# Reading a minibinder's interface with thiopurine S-methyltransferase

The binder covers a broad surface of thiopurine S-methyltransferase, running from the target's N-terminal helix across several loops to a patch of nonpolar side chains bordered by an arginine. The binder has 64 residues and three helices. No affinity measurements support these comparisons, as structures and outcomes alike are computed.

Target sequence: MDTDFWLQRWQDGQTGFHQDEVMPLLQKHWPALQLPAHARVLVPLCGKTLDLHWLAAQGHRVLGVEISPLAVTQFFDDAGLQPQRHTSRAGEHCIAGPIEIICGDAFTLDASVLGDCTAVYDRAALVALPAALRQRYLETVYARLPAGCRGLLITLDYPQAEKAGPPFSVDAAEVHALFGTQWKVQELEHRDILDQEPRFRADGVTALSTGVYRLQRD

Starting binder: MTFTELFANSDEESQEMILIMKAFRFVESYQGGDMTKEEGKKFLEEMDELAESRGLEIEDFFPN

Structure prediction before any mutation:
Amino acid sequence: MDTDFWLQRWQDGQTGFHQDEVMPLLQKHWPALQLPAHARVLVPLCGKTLDLHWLAAQGHRVLGVEISPLAVTQFFDDAGLQPQRHTSRAGEHCIAGPIEIICGDAFTLDASVLGDCTAVYDRAALVALPAALRQRYLETVYARLPAGCRGLLITLDYPQAEKAGPPFSVDAAEVHALFGTQWKVQELEHRDILDQEPRFRADGVTALSTGVYRLQRD
Amino acid sequence: MTFTELFANSDEESQEMILIMKAFRFVESYQGGDMTKEEGKKFLEEMDELAESRGLEIEDFFPN
Repeated sequence: MDTDFWLQRWQDGQTGFHQDEVMPLLQKHWPALQLPAHARVLVPLCGKTLDLHWLAAQGHRVLGVEISPLAVTQFFDDAGLQPQRHTSRAGEHCIAGPIEIICGDAFTLDASVLGDCTAVYDRAALVALPAALRQRYLETVYARLPAGCRGLLITLDYPQAEKAGPPFSVDAAEVHALFGTQWKVQELEHRDILDQEPRFRADGVTALSTGVYRLQRD
Repeated sequence: MTFTELFANSDEESQEMILIMKAFRFVESYQGGDMTKEEGKKFLEEMDELAESRGLEIEDFFPN
């Protein structure tokens, strides 16, 4: 493998610092879930998002799952936190106050980990997957969440032929098709965001929206 | 259990999802300025080793 070639391919964005802020759509729509205090919230493929801090500030217990050890380290370092660490079959657990991040993958988590997660916040994981794998993802992660679980899902909607992804386009029709047999799905917002995404525009994408959905498992 | 051991014990679809999520995280972290060149090389080498252990090519998990 020629790593210098691959690294050069992605250098275009090295000066493009994305502002790290709590997702405005999370803040706007999370109250619609009407969750009790101390609800345990799953955040798959969480990276180092500030959203974990916001969810904890709402009184929740937060369970992030992230595949990059570097991203997990950066999350706690950026926050000035020293997590307690232990290892299980699920991977390395890093715990600081109400926030726990498992460095591993969500597909190996079973009901002993996921079964008390009465909420889910998914802004990164579903859109990371090509269409052929999305049903499998629901069968491994969403199917292991308890009855009554409530969720906030954020997706992108753009003409898939204009950009290959990831992140992929997952439009409202697909969200309803994926979730609709086991989950009540309600679209909360569909917002044009192309002007805020210069990388998509530079790649030739002509329309880009974000979709926000409330999920509730029967 | 190490990540390599978790990967080896996963079925083929889970292995594909893992590699896709690693590719996604690499692109986001490297373009976002959160990886040095050395960290990026190490990430890609580790990903390549996982893919090769299953006869997969990492090129298939990145956009062209």

Each mutant is made from the running best, initially the starting binder, and compared with it. Replacements are always in the binder, and their contact partners belong to the target.

## E16->D + F62->I

Q: Binder E16 grazes target L133, while F62, in the C-terminal loop, rests against target W6 and W10. How do smaller side chains fare?

A: The mutant comes out behind in the prediction and is dropped. D16 has no lasting contact, and I62 keeps only W10. A flat ring may suit the tryptophans better, though either replacement could be responsible.

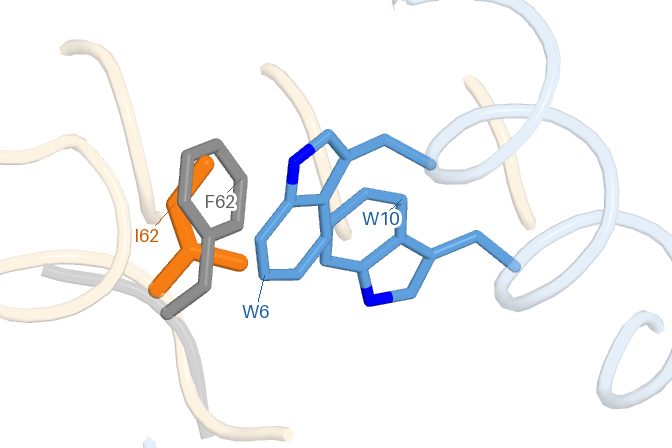
F62->I beside target W6 and W10, with the old side chain gray, the new one orange and target residues blue. In every panel, a dashed line is a polar contact in that particular model; the text goes by what most predictions agree on, which may be fewer bonds.

## E59->Q + P63->E

Q: In the same loop, E59 touches target W6, and P63 meets W10 and P166 while its backbone hydrogen-bonds to R9. What does this pair do?

A: It gives a poorer predicted binder. Q59 still reaches W6, but E63 trades all of proline's partners for A164. The rigid, nonpolar ring probably helps seat this loop.

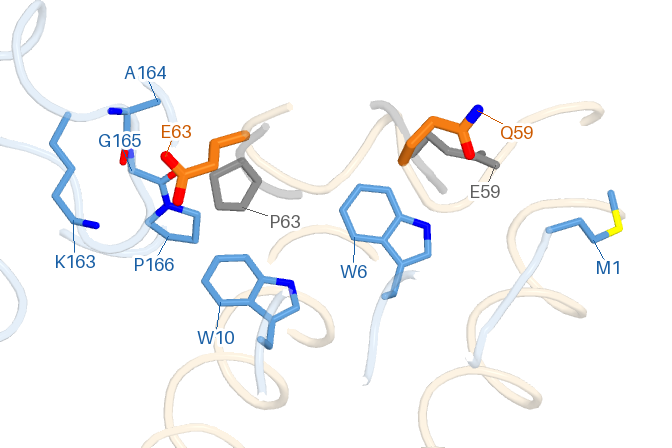
P63->E + E59->Q near target W6, W10, A164 and P166.

## M17->L + E39->D

Q: M17, on helix 2, lies among target F107, L129, L133, R136 and Y137. E39, on helix 3, touches L70. How do these conservative replacements compare?

A: They come out behind in the prediction. D39 keeps L70, whereas L17 loses Y137. Branched leucine may follow this patch less well than flexible methionine.

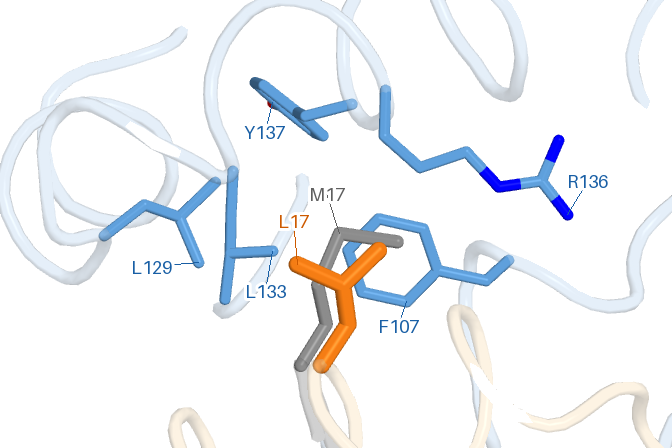
M17->L among target F107, L129, L133, R136 and Y137.

## M21->F + E28->D

Q: On helix 2, M21 contacts target L45, F107, A125 and L129, and E28 has no regular partner. What follows from a ring and a shorter acid?

A: This is a better predicted binder and becomes the running best. F21 adds A128, while D28 settles against target G16 and F17 and hydrogen-bonds to the backbone of F17 and H18. Fuller nonpolar packing and a new polar anchor may both contribute.

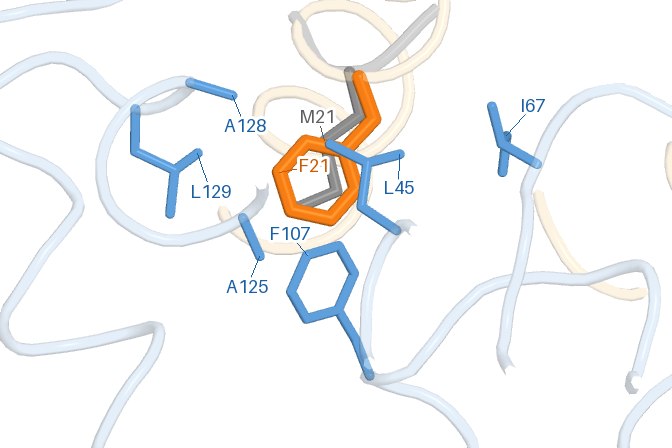
M21->F among target L45, I67, F107, A125, A128 and L129.

## F3->W + M17->L

Q: F3, on helix 1, leans on target I67, and M17 occupies the patch around F107. What happens when tryptophan accompanies the leucine?

A: The mutant comes out behind in the prediction. W3 adds G104, but L17 retains only F107 and L133. Suspicion again falls on leucine, although it is never tried alone.

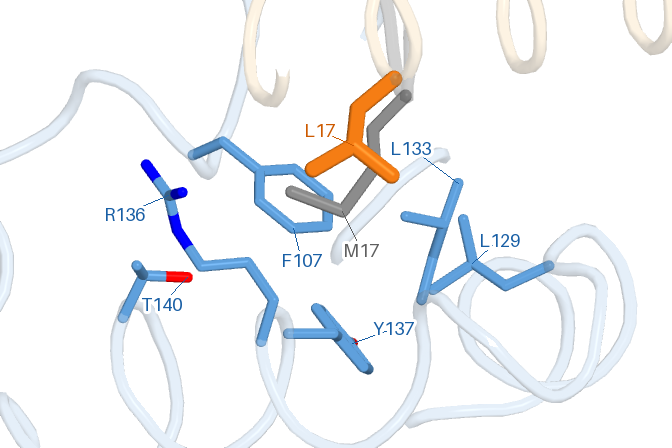
M17->L near target F107, L129, L133, R136 and Y137.

## S10->N + D28->N

Q: Loop residue S10 brushes target T108, and D28 hydrogen-bonds to the backbone of F17 and H18. How does asparagine serve at both?

A: The result is a poorer predicted binder. N10 only skims R136, and N28 loses the hydrogen bonds, hardly reaching F17. A carboxylate is plausibly the better acceptor for backbone NH groups here.

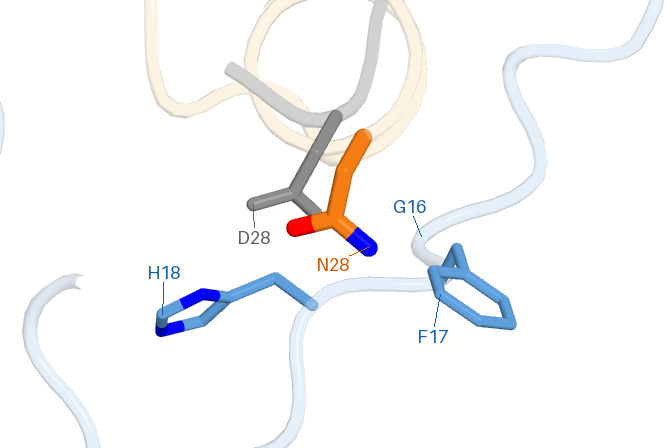
D28->N beside target G16, F17 and H18.

## E13->Y + I20->L + R25->Q + D28->I

Q: Along helix 2, E13 forms a salt bridge with target R136, I20 touches P130, R25 pairs with E66 and the L45 backbone, and D28 holds the F17 loop. What comes of replacing them together?

A: The mutant falls far behind in the prediction, and the binder shifts on the target. Y13 meets R144, L20 grazes L133, Q25 hydrogen-bonds to D105 and the A106 backbone, and I28 lies against F17, L45, A128 and P167. The lost charges probably help fix the helix's position.

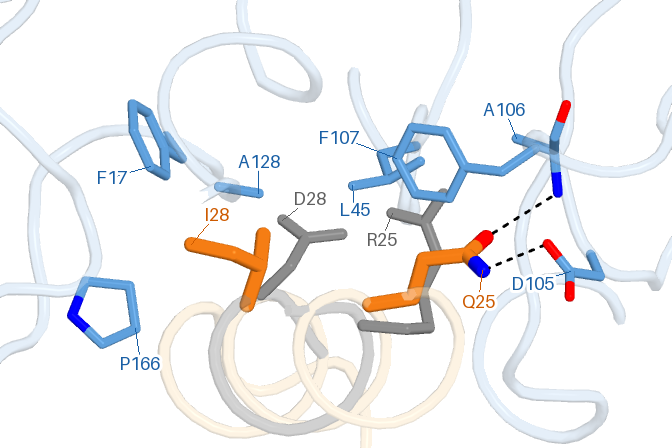
R25->Q + D28->I near target F17, L45, D105 and F107, with the old binder superimposed on the new pose.

## E13->Q + E39->W

Q: E13 touches target L133 and pairs with R136, while E39 lies against L70. What is the effect of exchanging both acids?

A: The pair makes a far poorer predicted binder. Q13 keeps its neighbors, with a hydrogen bond in place of the salt bridge, and W39 still meets L70. Lost charge attraction may matter, but these modest contact changes do not explain so large a drop.

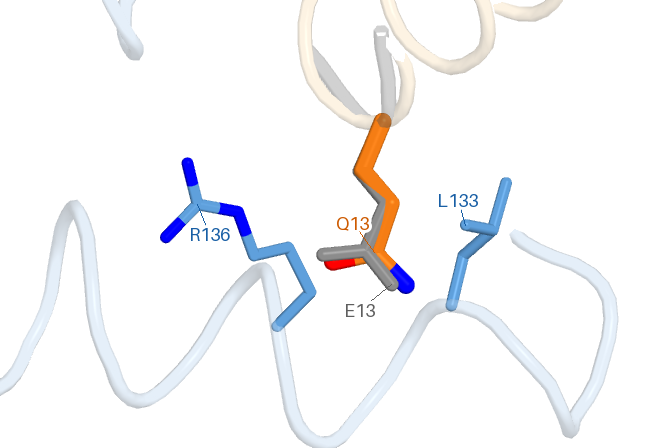
E13->Q beside target L133 and R136.

## Y30->E + E45->R

Q: Y30, on helix 2, lies against target L7, W10 and Q11 and hydrogen-bonds to Q11. E45, on helix 3, skims T3. How do these charged replacements fare?

A: They come out far behind in the prediction, and the binder cannot be placed reliably, so its new contacts are unknown. Putting a charge where a ring covers leucine and tryptophan is a likely cause, though R45 may share the blame.

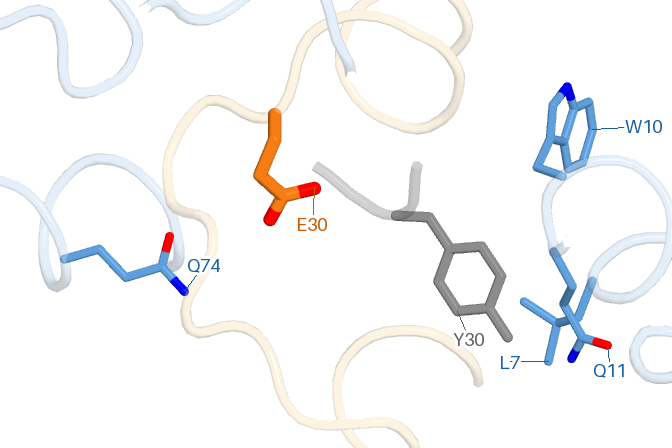
Y30->E near target L7, W10 and Q11, with the mutant superimposed on the earlier design's pose.

## L6->Q + K22->M

Q: L6, on helix 1, only brushes target R89, A90, G91 and T108. K22, on helix 2, rests on I67. Where does this pair land?

A: It comes out ahead in the prediction, and both replacements are carried forward. Q6 contacts I67 and G104 and hydrogen-bonds to the I67 backbone, while M22 touches I67 only lightly. Glutamine may suit exposed backbone that leucine cannot bond with, but its share is not isolated.

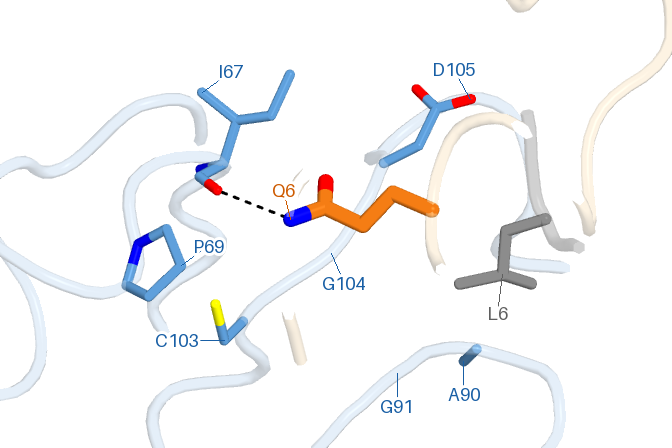
L6->Q near target I67, A90, G91 and G104.

## F21->I + F62->I

Q: F21 now spans target L45, I67, F107, A125, A128 and L129. F62 meets W6 and W10, and its backbone bonds to R9. How does isoleucine compare at both?

A: The mutant is a poorer predicted binder. I21 loses A125, A128 and L129, and I62 keeps both tryptophans this time but loses the R9 bond. Isoleucine seems too small to fill the pocket at position 21.

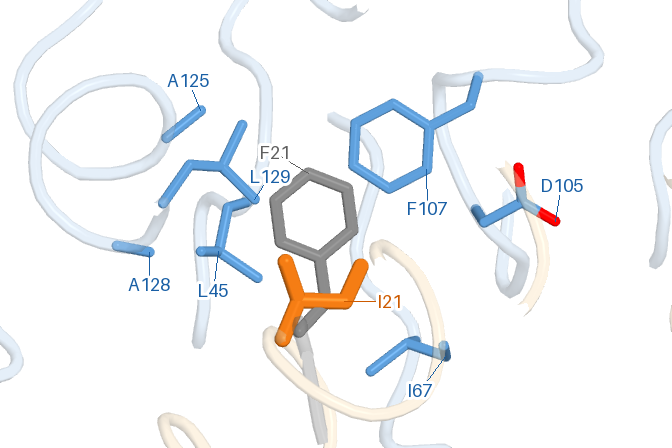
F21->I among target L45, I67, F107, A125, A128 and L129.

## M17->A + R25->A

Q: M17 contacts target F107, L133 and R136, while R25 meets S68, pairs with E66 and bonds to the L45 backbone. What do alanines do here?

A: They leave the mutant far behind in the prediction. A17 reaches only F107, and A25 merely skims E66, I67 and S68. Methyl groups presumably cannot stand in for methionine's packing and arginine's polar bonds.

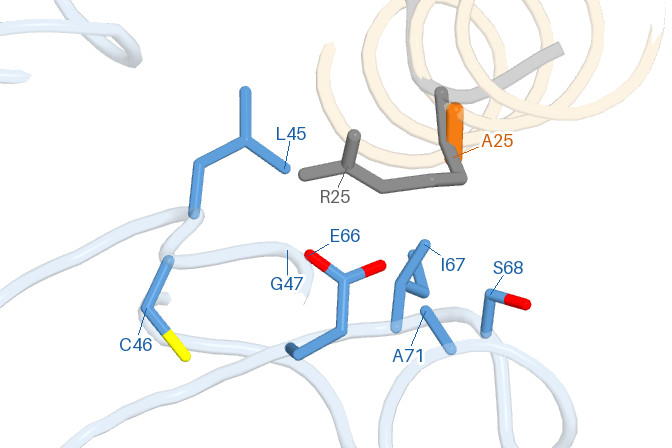
R25->A near target L45, E66, I67 and S68.

## M17->W + F43->R + D48->M + E59->L

Q: M17 sits by target F107, L133 and R136. On helix 3, F43 grazes S68 and D48 touches target M1, while loop residue E59 meets W6. How does this set perform?

A: It yields a far poorer predicted binder. W17 and L59 keep the same partners, M48 moves to T3, and R43 has no consistent contact. The contacts explain little, though crowding by W17 or a disturbed binder fold is possible.

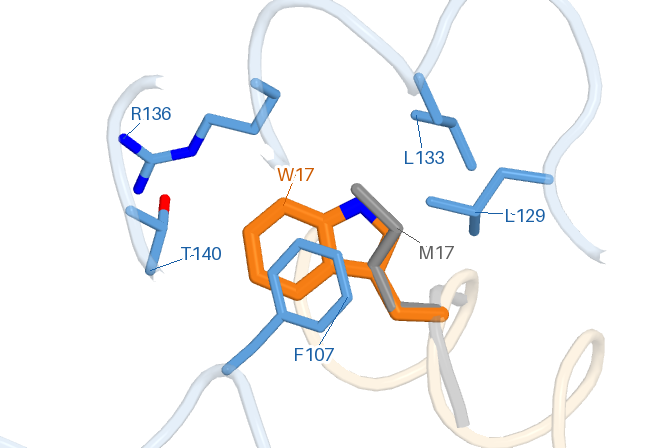
M17->W among target F107, L129, L133 and R136.

## S14->I + I20->S + V27->L + N64->S

Q: On helix 2, S14 brushes target D105 and R136, I20 contacts L129, P130 and L133, and V27 touches W10. Terminal N64 skims R9, K163 and A164. What is the net effect?

A: The mutant comes out ahead in the prediction and takes over as the running best. I14 lies against F107 and R136, L27 adds P166, and the S64 backbone hydrogen-bonds to R9. S20 makes only glancing contacts, so added packing elsewhere may outweigh that loss.

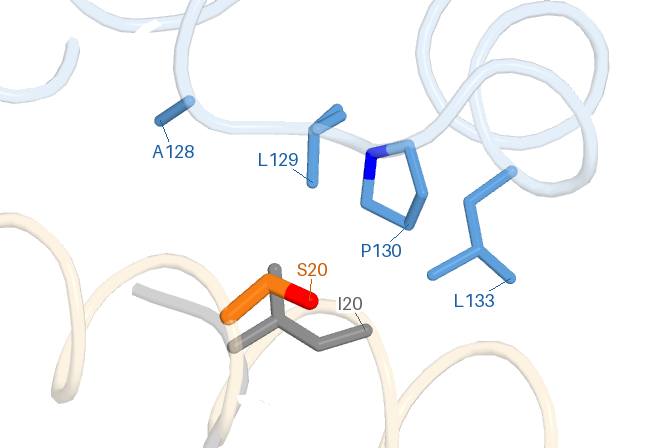
I20->S near target A128, L129, P130 and L133.

## F21->S + D34->A + F43->Y + I58->P

Q: F21 fills the pocket by target F107, and F43 grazes S68. In the loops, D34 pairs with K48 and bonds through its backbone to Q74, and I58 touches target M1. How does this combination compare?

A: It is a poorer predicted binder. S21 retains only L45 and F107, and A34 loses both polar links, while Y43 rests on S68 and P58 keeps M1. An underfilled pocket and a missing salt bridge probably both cost something.

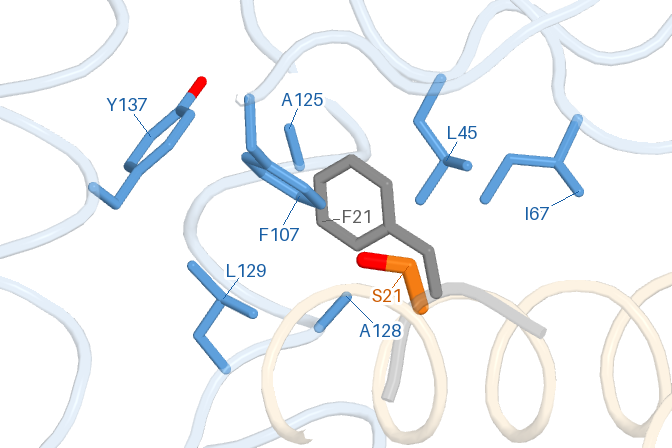
F21->S among target L45, I67, F107, A125, A128 and L129.

## F26->I + K41->I

Q: F26, on helix 2, contacts target L7 and W10, and K41, on helix 3, touches L7. What do isoleucines change?

A: The mutant comes out about level in the prediction, and the running best stays. I26 keeps only W10, and I41 still meets L7. Nonpolar contact may suffice at both positions, or opposing effects may cancel.

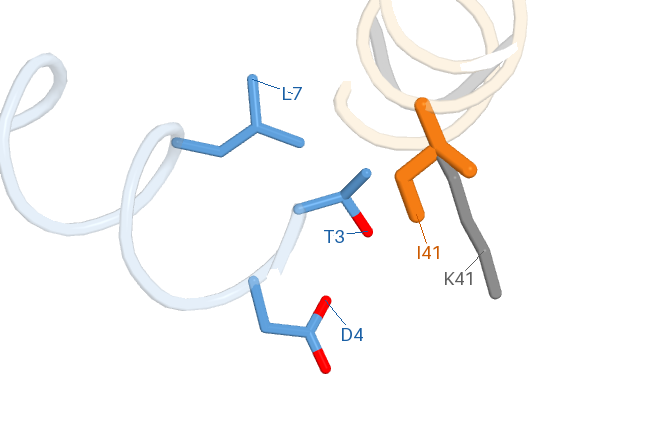
K41->I near target T3, D4 and L7.

## The final design

The overall best carries L6->Q + S14->I + I20->S + M21->F + K22->M + V27->L + E28->D + N64->S. It is a far better predicted binder than the start, and its interface is modelled with confidence.

Final binder: MTFTEQFANSDEEIQEMILSFMAFRFLDSYQGGDMTKEEGKKFLEEMDELAESRGLEIEDFFPS

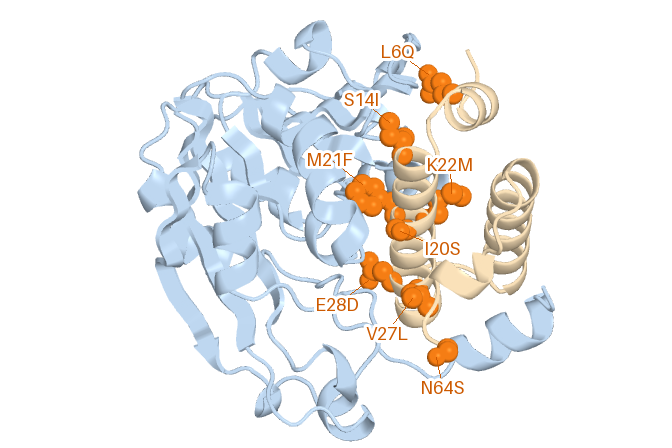
The whole final complex, with the target pale blue, the binder pale orange and side chains that differ from the start as orange spheres.

## What the target wants

Every mutant combines replacements, so preferences at single positions are inferences. The predictions favor helix 2 as the main contact surface, with nonpolar side chains around target F107: isoleucine at binder position 14, flexible methionine at 17 and an aromatic ring at 21. Binder F24 also lies against target L45, A128 and P166, though it is never varied. Target L7 and W10 appear to suit binder Y30, with L27 and P63 also covering W10.

The favored polar anchors are binder E13 against target R136, R25 against E66 and the L45 backbone, and the short acid D28 against the backbone near H18. Binder D34 against target K48 and Q6 beside exposed backbone may help too. Positions 20, 26 and 41 look more tolerant.

The predictions disfavor neutralizing the charged anchors, shrinking position 21, putting leucine, alanine or tryptophan at 17, and placing an acid at 30 or 63. Replacing the ring at 62 with isoleucine also looks unhelpful.